# Antibody Fv edits against Rhodotorula 4a-hydroxytetrahydrobiopterin dehydratase

The target was Rhodotorula 4a-hydroxytetrahydrobiopterin dehydratase: MLAHVLSRQHGARVLSSVTQRMSSTSNAALRRQLASPESLEGLQQKGWIVASGPGEGTQKLTRDYKFPNFIEAWGFMSRVAIWAEKLNHHPEWSNVYNRVSIALTTHDEGNRLTALDVKMADRIEQLAGEQAS

The starting Fv, numbered sequentially along each chain, was: VH: DVQLQESGPSLVKPSQTLSLTCSVTGDSVFFQSYSWIRKFPGNRLEYMGYVDTWGSAYYNPSLKSRISITRDTSKNQYYLDLNSVTTEDTATYYCANTQFDYWGQGTLVTVSA VL: DIVLTQSPATLSVTPGNSVSLSCRASQSVEYFLHWYQQKSHESPRLLIKYAKLRHSGIPSRFSGSGSGTDFTLSINSVETEDFGMYFCQQFNGETHTFGGGTKLEIK

In silico complex, binder last:
């Protein structure tokens, strides 16, 4: 979804007319935008699962990864943690030796799936691919 | 290619436990979750539950006191145990993946004295 | 739990004509709804995901629409292989539920 982007810097900054904000949407805006069916389908084709959350109308995006050893699993988790902080969107997750389980949801939206969950999941997939998984 | 196949008895007596196996080929149950679904006479479908990749099970509340879903990753199999069956548990039982794009062929289980 | 009511229970149609099948939810399921076809002696076949996304390999004559509580499966120019049962399924509640089905039969 296109989002309105305001540039707010010292007074007289005006709205950007960069083709009506076609190329960028803030993480704050994505957190309030429910995930699209297309985006969830795309993630499911990559191995993510849309699971029901612990209440009515709630969901989680879940994904499990297995690595050759703990060093690789921890390296992956460390990079995920850095990106979680950059996006201000942190997973529920666990690790046992070489296995990492990740769940994403947006608590601020009543534990529903948002475009920010999708963005974080896409980043996690990129990081997993870089680990030669 | 992924294939799912249900197996187990076709006839079970009331008050016994119905036990079924879902065998998975072409994929690993270690990394994927699978569900059990049943179809009653009269074409009513009921979702029964699933087990996640950590082995934790999630059940339809209507079955919670009688159902157990487990897996064996070394055999690449799921299991369904339904306790204290009655004739109302007569149905065709299916296993399916969590995306519901792969289903087993189904197995008819009749509960009869 | 969320009750899905499908209507009509039976729909008779001449091949070549178009039909619409209804699924109504007792409370909003947003877009977390799938449609299935099941022919006699076969397993369910996934047709439409998330109310509107046609599954891989499903003919373009099938389409889905709706959100919230009211959903429609449309079949344009019904073919003889389309006869059978059609089910909707929601997964926005704690437990997945299915509708009672619509039987599509030759007129």
């Amino acid at each position: 979804m296109l989002a309105h982007v305001l540039s707010r810097q010292h007074g007289a900054r005006v709205l950007s007319s960069v083709t009506q904000r076609m190329s960028s949407t803030s993480n704050a805006a994505l957190r309030r935008q429910l995930a699209s069916p297309e985006s969830l389908e795309g993630l499911q084709q990559k191995g993510w699962i849309v699971a029901s959350g612990p209440g009515e109308g709630t969901q989680k995006l879940t994904r499990d990864y297995k690595f050759p050893n703990f060093i690789e699993a921890w390296g992956f988790m460390s990079r995920v943690a850095i990106w979680a902080e950059k996006l201000n969107h942190h997973p529920e997750w666990s690790n046992v030796y070489n296995r990492v389980s990740i769940a994403l949801t947006t608590h601020d939206e009543g534990n529903r799936l948002t475009a920010l969950d999708v963005k974080m999941a896409d980043r996690i997939e990129q990081l997993a691919g870089e680990q030669a998984s | 290619d992924v294939q799912l196949q249900e197996s187990g008895p076709s006839l079970v007596k009331p008050s016994q436990t119905l036990s079924l196996t879902c065998s998975v080929t072409g994929d690993s149950v270690f990394f994927q979750s699978y569900s059990w679904i049943r179809k009653f006479p009269g074409n009513r479908l009921e979702y029964m539950g699933y087990v996640d990749t950590w082995g934790s099970a999630y059940y339809n509340p209507s079955l919670k006191s009688r159902i157990s879903i487990t897996r064996d990753t070394s055999k690449n199999q799921y299991y369904l145990d339904l306790n204290s069956v009655t004739t109302e548990d007569t149905a065709t039982y299916y296993c399916a993946n969590t995306q519901f794009d792969y289903w087993g062929q189904g197995t008819l289980v009749t509960v009869s004295a | 739990d969320i009750v899905l009511t499908q209507s009509p229970a039976t729909l008779s149609v001449t091949p070549g004509n178009s039909v619409s099948l209804s699924c109504r939810a007792s409370q909003s399921v947003e877009y977390f709804l799938h449609w299935y076809q099941q022919k006699s002696h076969e397993s369910p076949r996934l047709l439409i995901k998330y109310a509107k996304l046609r599954h891989s390999g499903i003919p373009s004559r099938f389409s889905g629409s709706g959100s919230g509580t009211d959903f429609t499966l449309s079949i344009n120019s019904v073919e003889t292989e389309d006869f059978g049962m059609y089910f909707c399924q929601q997964f926005n509640g704690e437990t997945h539920t299915f509708g009672g089905g619509t039987k599509l039969e030759i007129k």

All structures and effects on binding were computational predictions, and none was measured.

## Round 1: heavy p.Tyr50Ile/heavy p.Thr53Asp/light p.Gly93Arg

In CDR-H2, heavy Tyr50 grazed target Ala51, while heavy Thr53 hydrogen-bonded to target Asp64 and, through backbone, Arg99. Light Gly93 in CDR-L3 made a backbone hydrogen bond to target Ser52.

Predicted binding was impaired, so the starting design remained the current lead. The pose shifted: Ile50 brushed target Pro54, Asp53 held no steady contact, and Arg93 sat near target Arg112. Like-charge repulsion at either charged replacement could have contributed.

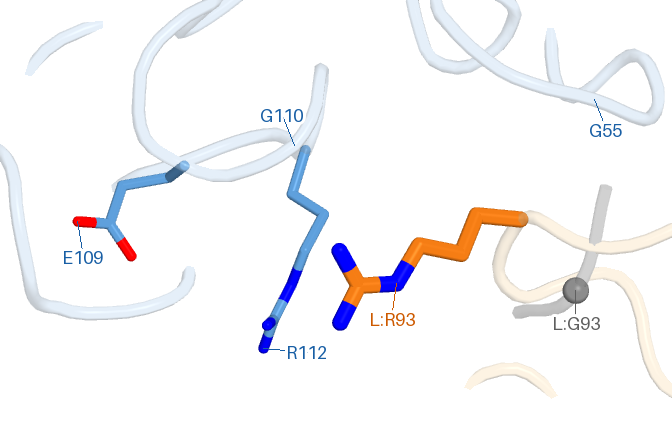
Light p.Gly93Arg near target Glu109 and Arg112, with the old binder overlaid on the new pose (old side chain gray, new orange, target blue). These views use one predicted model apiece and draw its polar contacts as dashes; a bond that most other predictions lack is treated as absent in the text.

## Round 2: light p.Tyr31Gln

Light Tyr31 in CDR-L1 packed against target Pro37 and Leu40 and hydrogen-bonded to the Ala35 backbone.

The model suggested that this edit severely hindered recognition, and it was dropped. No reliable pose emerged. Flexible, polar glutamine probably could not replace a ring on this hydrophobic helix surface.

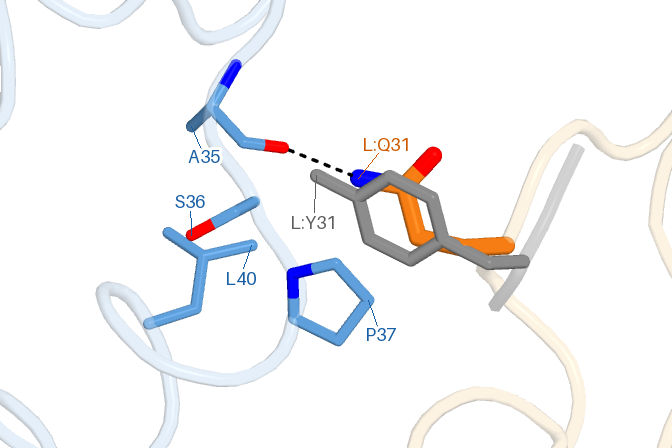
Light p.Tyr31Gln with target Ala35, Pro37 and Leu40.

## Round 3: heavy p.Trp54Glu/light p.Glu30Ile

Heavy Trp54 in CDR-H2 covered target strand residues Val96, Arg99 and Ser101, hydrogen-bonding to the last. Light Glu30 formed a salt bridge with target Arg112.

The modelled complex seemed more loosely bound, and both edits were discarded. Glu54 only skimmed target Ser94, and Ile30 packed against target Leu34. That contact apparently did not repay the loss of a broad ring and a charge pair.

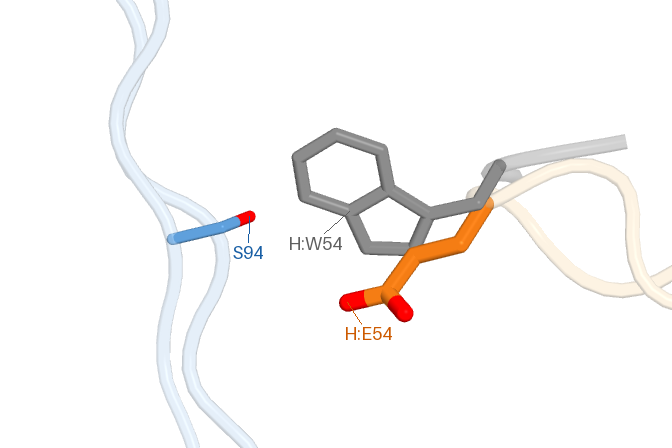
Heavy p.Trp54Glu near target Ser94, with the old binder overlaid on the new pose.

## Round 4: heavy p.Thr98Ile/light p.Tyr31Phe/light p.Glu94Gln

Heavy Thr98 in CDR-H3 and light Glu94 made only glancing contact with target Ile49 and Ser52, respectively. Light Tyr31 still lay against target Pro37 and Leu40, bonded to Ala35.

Predicted binding improved, making this the current lead. Ile98 packed against target Ile49, and Gln94 hydrogen-bonded to the target Pro54 backbone. Phe31 lost the hydrogen bond but kept the packing, suggesting, alongside round 2, that the ring mattered more than the hydroxyl. No edit could be credited individually.

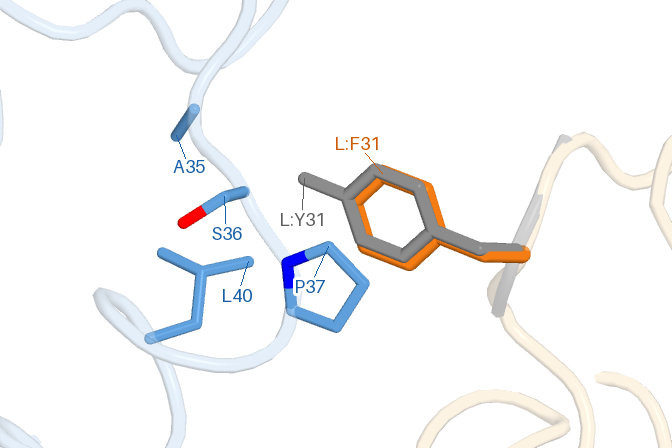
Light p.Tyr31Phe with target Ala35, Pro37 and Leu40.

## Round 5: heavy p.Thr53Phe

Heavy Thr53 hydrogen-bonded to both target Asp64 and Arg99.

The mutant was expected to bind less avidly than the current lead and was set aside. Phe53 rested against both residues but bonded to neither. This charged pair seemed to prefer a small, neutral hydroxyl, consistent with round 1.

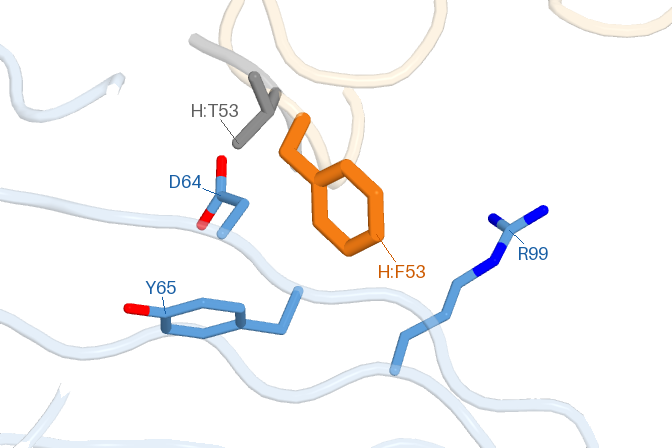
Heavy p.Thr53Phe with target Asp64, Tyr65 and Arg99.

## Round 6: heavy p.Phe30Tyr/light p.Phe32Val/light p.Asn92Ile

Heavy Phe30 in CDR-H1 packed against target Lys66 and Arg99, and light Phe32 against target Gln59. Light Asn92 hydrogen-bonded to target Gln59 and, backbone to backbone, Gly57.

The predicted interface was far poorer, and the current lead stood. The model could not place the variant confidently. Removing both a ring and an amide beside target Gln59 was a plausible cause, although Tyr30 could not be excluded.

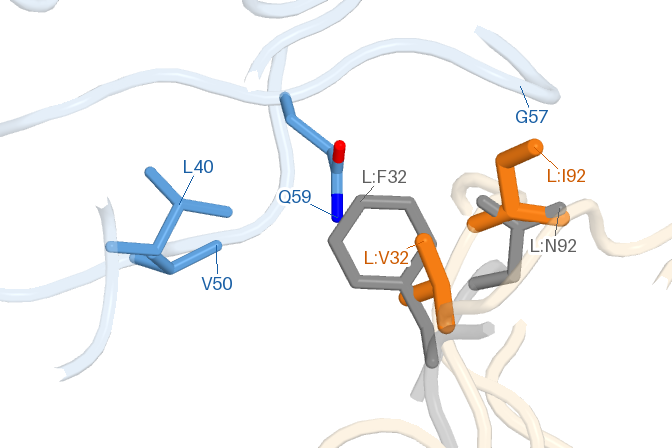
Light p.Asn92Ile/light p.Phe32Val with target Leu40, Val50, Gly57 and Gln59.

## Round 7: heavy p.Phe30Arg/heavy p.Tyr50Phe

Heavy Phe30 lay against target Lys66 and Arg99, with a backbone hydrogen bond to the latter. Heavy Tyr50 just reached target Ala51.

Computed binding was greatly impaired, and neither edit was kept. Arg30 put a positive charge beside target Lys66, while Phe50 had no stable contact. Repulsion and lost packing at this basic patch seemed the likelier explanation.

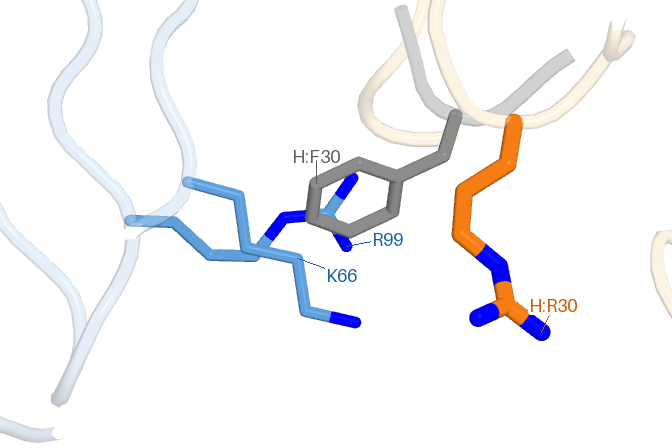
Heavy p.Phe30Arg with target Lys66 and Arg99.

## Round 8: light p.Lys52Tyr

Light Lys52 in CDR-L2 packed against target Pro37 and formed a salt bridge with Glu38.

The model suggested essentially unchanged recognition, so lysine stayed. Tyr52 packed against both target residues and hydrogen-bonded to Glu38, apparently offsetting the lost charge pair.

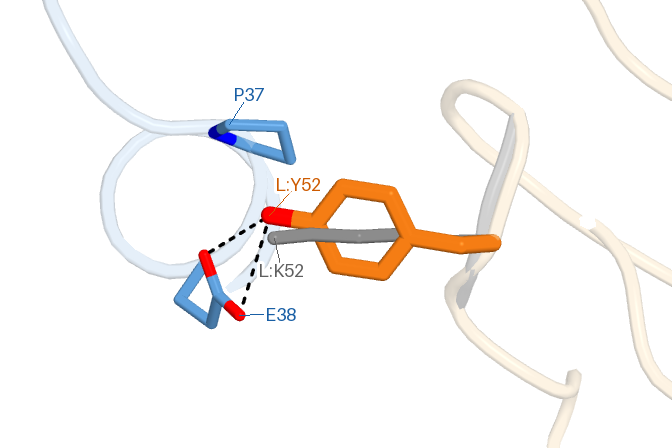
Light p.Lys52Tyr with target Pro37 and Glu38.

## Round 9: light p.Phe32His/light p.Tyr50Ser

Light Phe32 contacted target Gln59. Light Tyr50 in CDR-L2 spanned target helix residues Pro37, Leu40 and Gln44, hydrogen-bonding to Gln44.

The complex was predicted to be much more loosely bound, and the pair was rejected. No dependable pose was found. Serine was probably too short to cover the helix, though the more polar His32 may also have contributed.

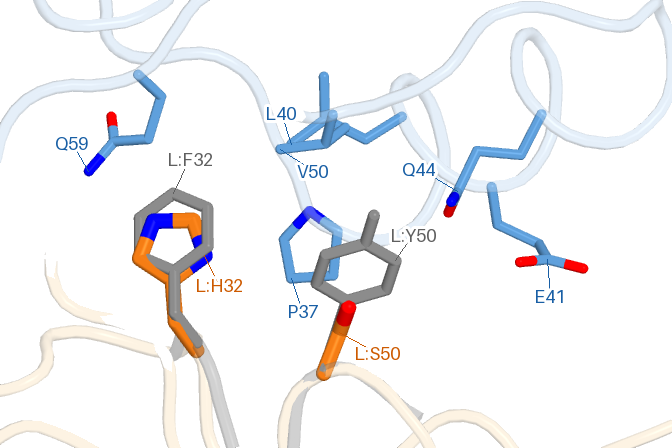
Light p.Tyr50Ser/light p.Phe32His overlaid on the earlier pose, with target Pro37, Leu40, Gln44 and Gln59.

## Round 10: light p.Gly93Ser

Light Gly93 now only brushed target Ser52, Glu56 and Gly57.

Modelled binding improved, and this variant became the current lead. Ser93 packed against target Glu56 and made a backbone hydrogen bond to Ser52. Nearby, light Gln27 gained a hydrogen bond to target Glu56, and light Phe91 a backbone bond to Ser52. A small side chain may have steadied CDR-L3 without the charge that arginine brought in round 1.

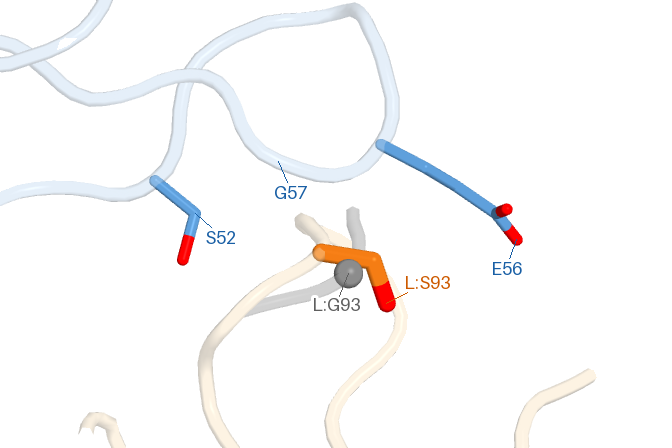
Light p.Gly93Ser with target Ser52, Glu56 and Gly57.

## Round 11: heavy p.Phe31Lys/heavy p.Trp54Tyr

Heavy Phe31 packed against target Asp64 and Lys66. Heavy Trp54 covered target Ser94, Val96, Arg99 and Ser101.

This mutant was expected to bind less avidly and was not pursued. Lys31 merely grazed target Ile49, while Tyr54 packed against and hydrogen-bonded to target Ser101 alone. Reduced aromatic coverage of the strands probably explained the decline.

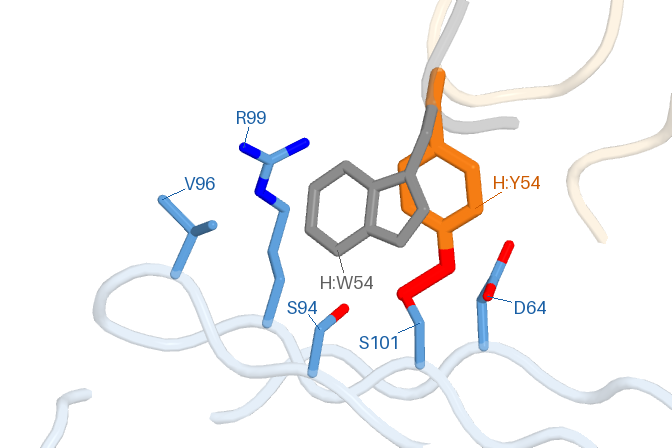
Heavy p.Trp54Tyr with target Ser94, Val96, Arg99 and Ser101.

## Round 12: heavy p.Ser33Trp/light p.Phe32Tyr

Heavy Ser33 in CDR-H1 had no consistent target contact, and light Phe32 packed against target Gln59.

The predicted interface was better, and both edits entered the current lead. Trp33 reached target Ile49 and Ala51. Tyr32 packed against target Leu40 and Gln59 and hydrogen-bonded to Gln59. Added hydrophobic coverage and the new polar contact could each have helped, despite a lost hydrogen bond between light His96 and target Ser52.

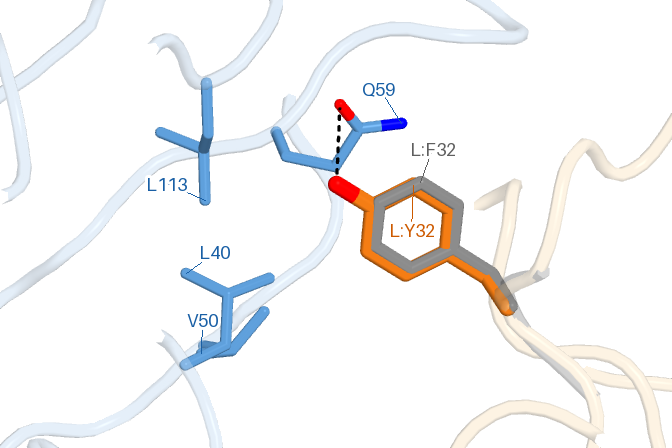
Light p.Phe32Tyr with target Leu40, Val50, Gln59 and Leu113.

## Round 13: heavy p.Phe31Trp/heavy p.Trp33Leu

Heavy Phe31 lay across target Asp64, Tyr65 and Lys66, and heavy Trp33 across target Ile49 and Ala51.

Predicted binding was impaired, leaving the current lead in place. Trp31 retained only Asp64, Leu33 retained only Ile49, and heavy Thr53 lost its backbone bond to target Arg99. Both replacements seemed to fit the strands less well, one being larger and the other smaller.

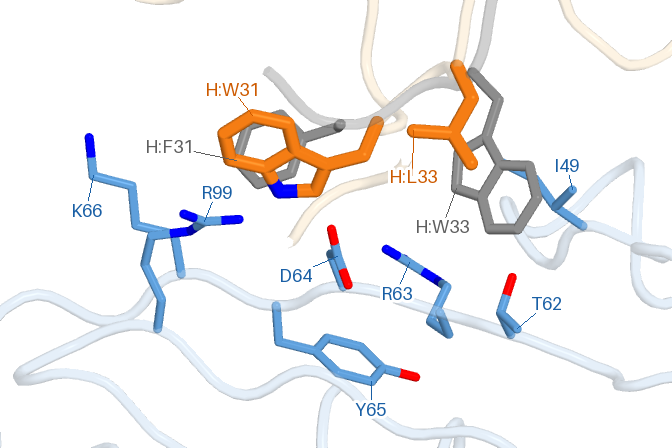
Heavy p.Phe31Trp/heavy p.Trp33Leu with target Ile49, Asp64, Tyr65 and Lys66.

## Round 14: light p.Lys49Phe/light p.Asn92Arg/light p.Ser93Gly

Light framework residue Lys49 formed a salt bridge with target Glu41. Light Asn92 hydrogen-bonded to target Gly57 and Gln59, and light Ser93, through backbone, to target Ser52.

The model suggested that these edits hindered recognition, and none was retained. Phe49 packed against Glu41 without pairing its charge. Arg92 lost the Gly57 bond and approached target Arg112, while Gly93 kept the Ser52 bond. Poorer charge matching was a likely cause, perhaps compounded by undoing round 10.

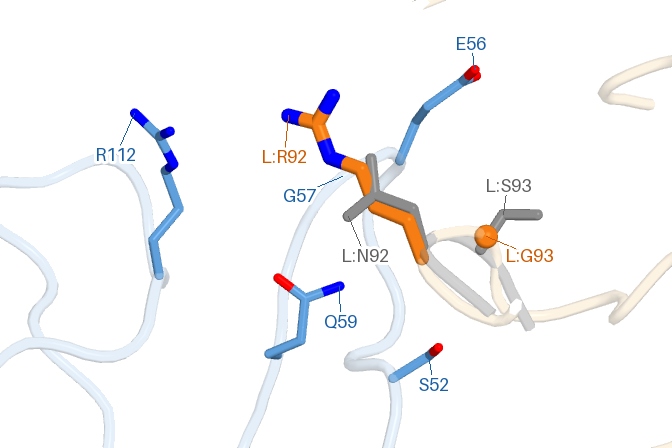
Light p.Asn92Arg/light p.Ser93Gly with target Ser52, Gly57, Gln59 and Arg112.

## The best design and what the target favored

The round 12 design ranked best, with a confidently modelled interface and far better predicted binding than the start. It carried heavy p.Ser33Trp/heavy p.Thr98Ile/light p.Tyr31Phe/light p.Phe32Tyr/light p.Gly93Ser/light p.Glu94Gln.

Its sequence was: VH: DVQLQESGPSLVKPSQTLSLTCSVTGDSVFFQWYSWIRKFPGNRLEYMGYVDTWGSAYYNPSLKSRISITRDTSKNQYYLDLNSVTTEDTATYYCANIQFDYWGQGTLVTVSA VL: DIVLTQSPATLSVTPGNSVSLSCRASQSVEFYLHWYQQKSHESPRLLIKYAKLRHSGIPSRFSGSGSGTDFTLSINSVETEDFGMYFCQQFNSQTHTFGGGTKLEIK

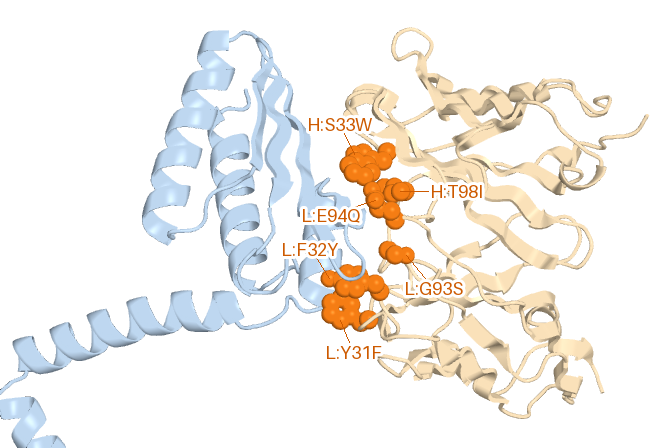
The whole final complex, with the target pale blue, the binder pale orange and side chains that differ from the start as orange spheres.

On the light chain, the predictions favored rings at 31, 32 and 50 around target Pro37 and Leu40, with tyrosine hydroxyls available to Gln59 and Gln44. Light Asn92 and Ser93 suited the target surface from Ser52 to Gln59. Light Glu30 and Lys49 complemented target Arg112 and Glu41, while light 52 accepted lysine or tyrosine.

On the heavy chain, the predictions favored Phe30 and Phe31 beside target Lys66, Trp33 over Ile49 and Ala51, and Trp54 across Val96, Arg99 and Ser101. Small, polar heavy Thr53 suited target Asp64 and Arg99.

Many of these preferences rested on combined edits and remained inferences. The predictions argued against shrinking the contacting rings, putting bulk or negative charge at heavy 53, and placing positive charge near target Lys66 or Arg112.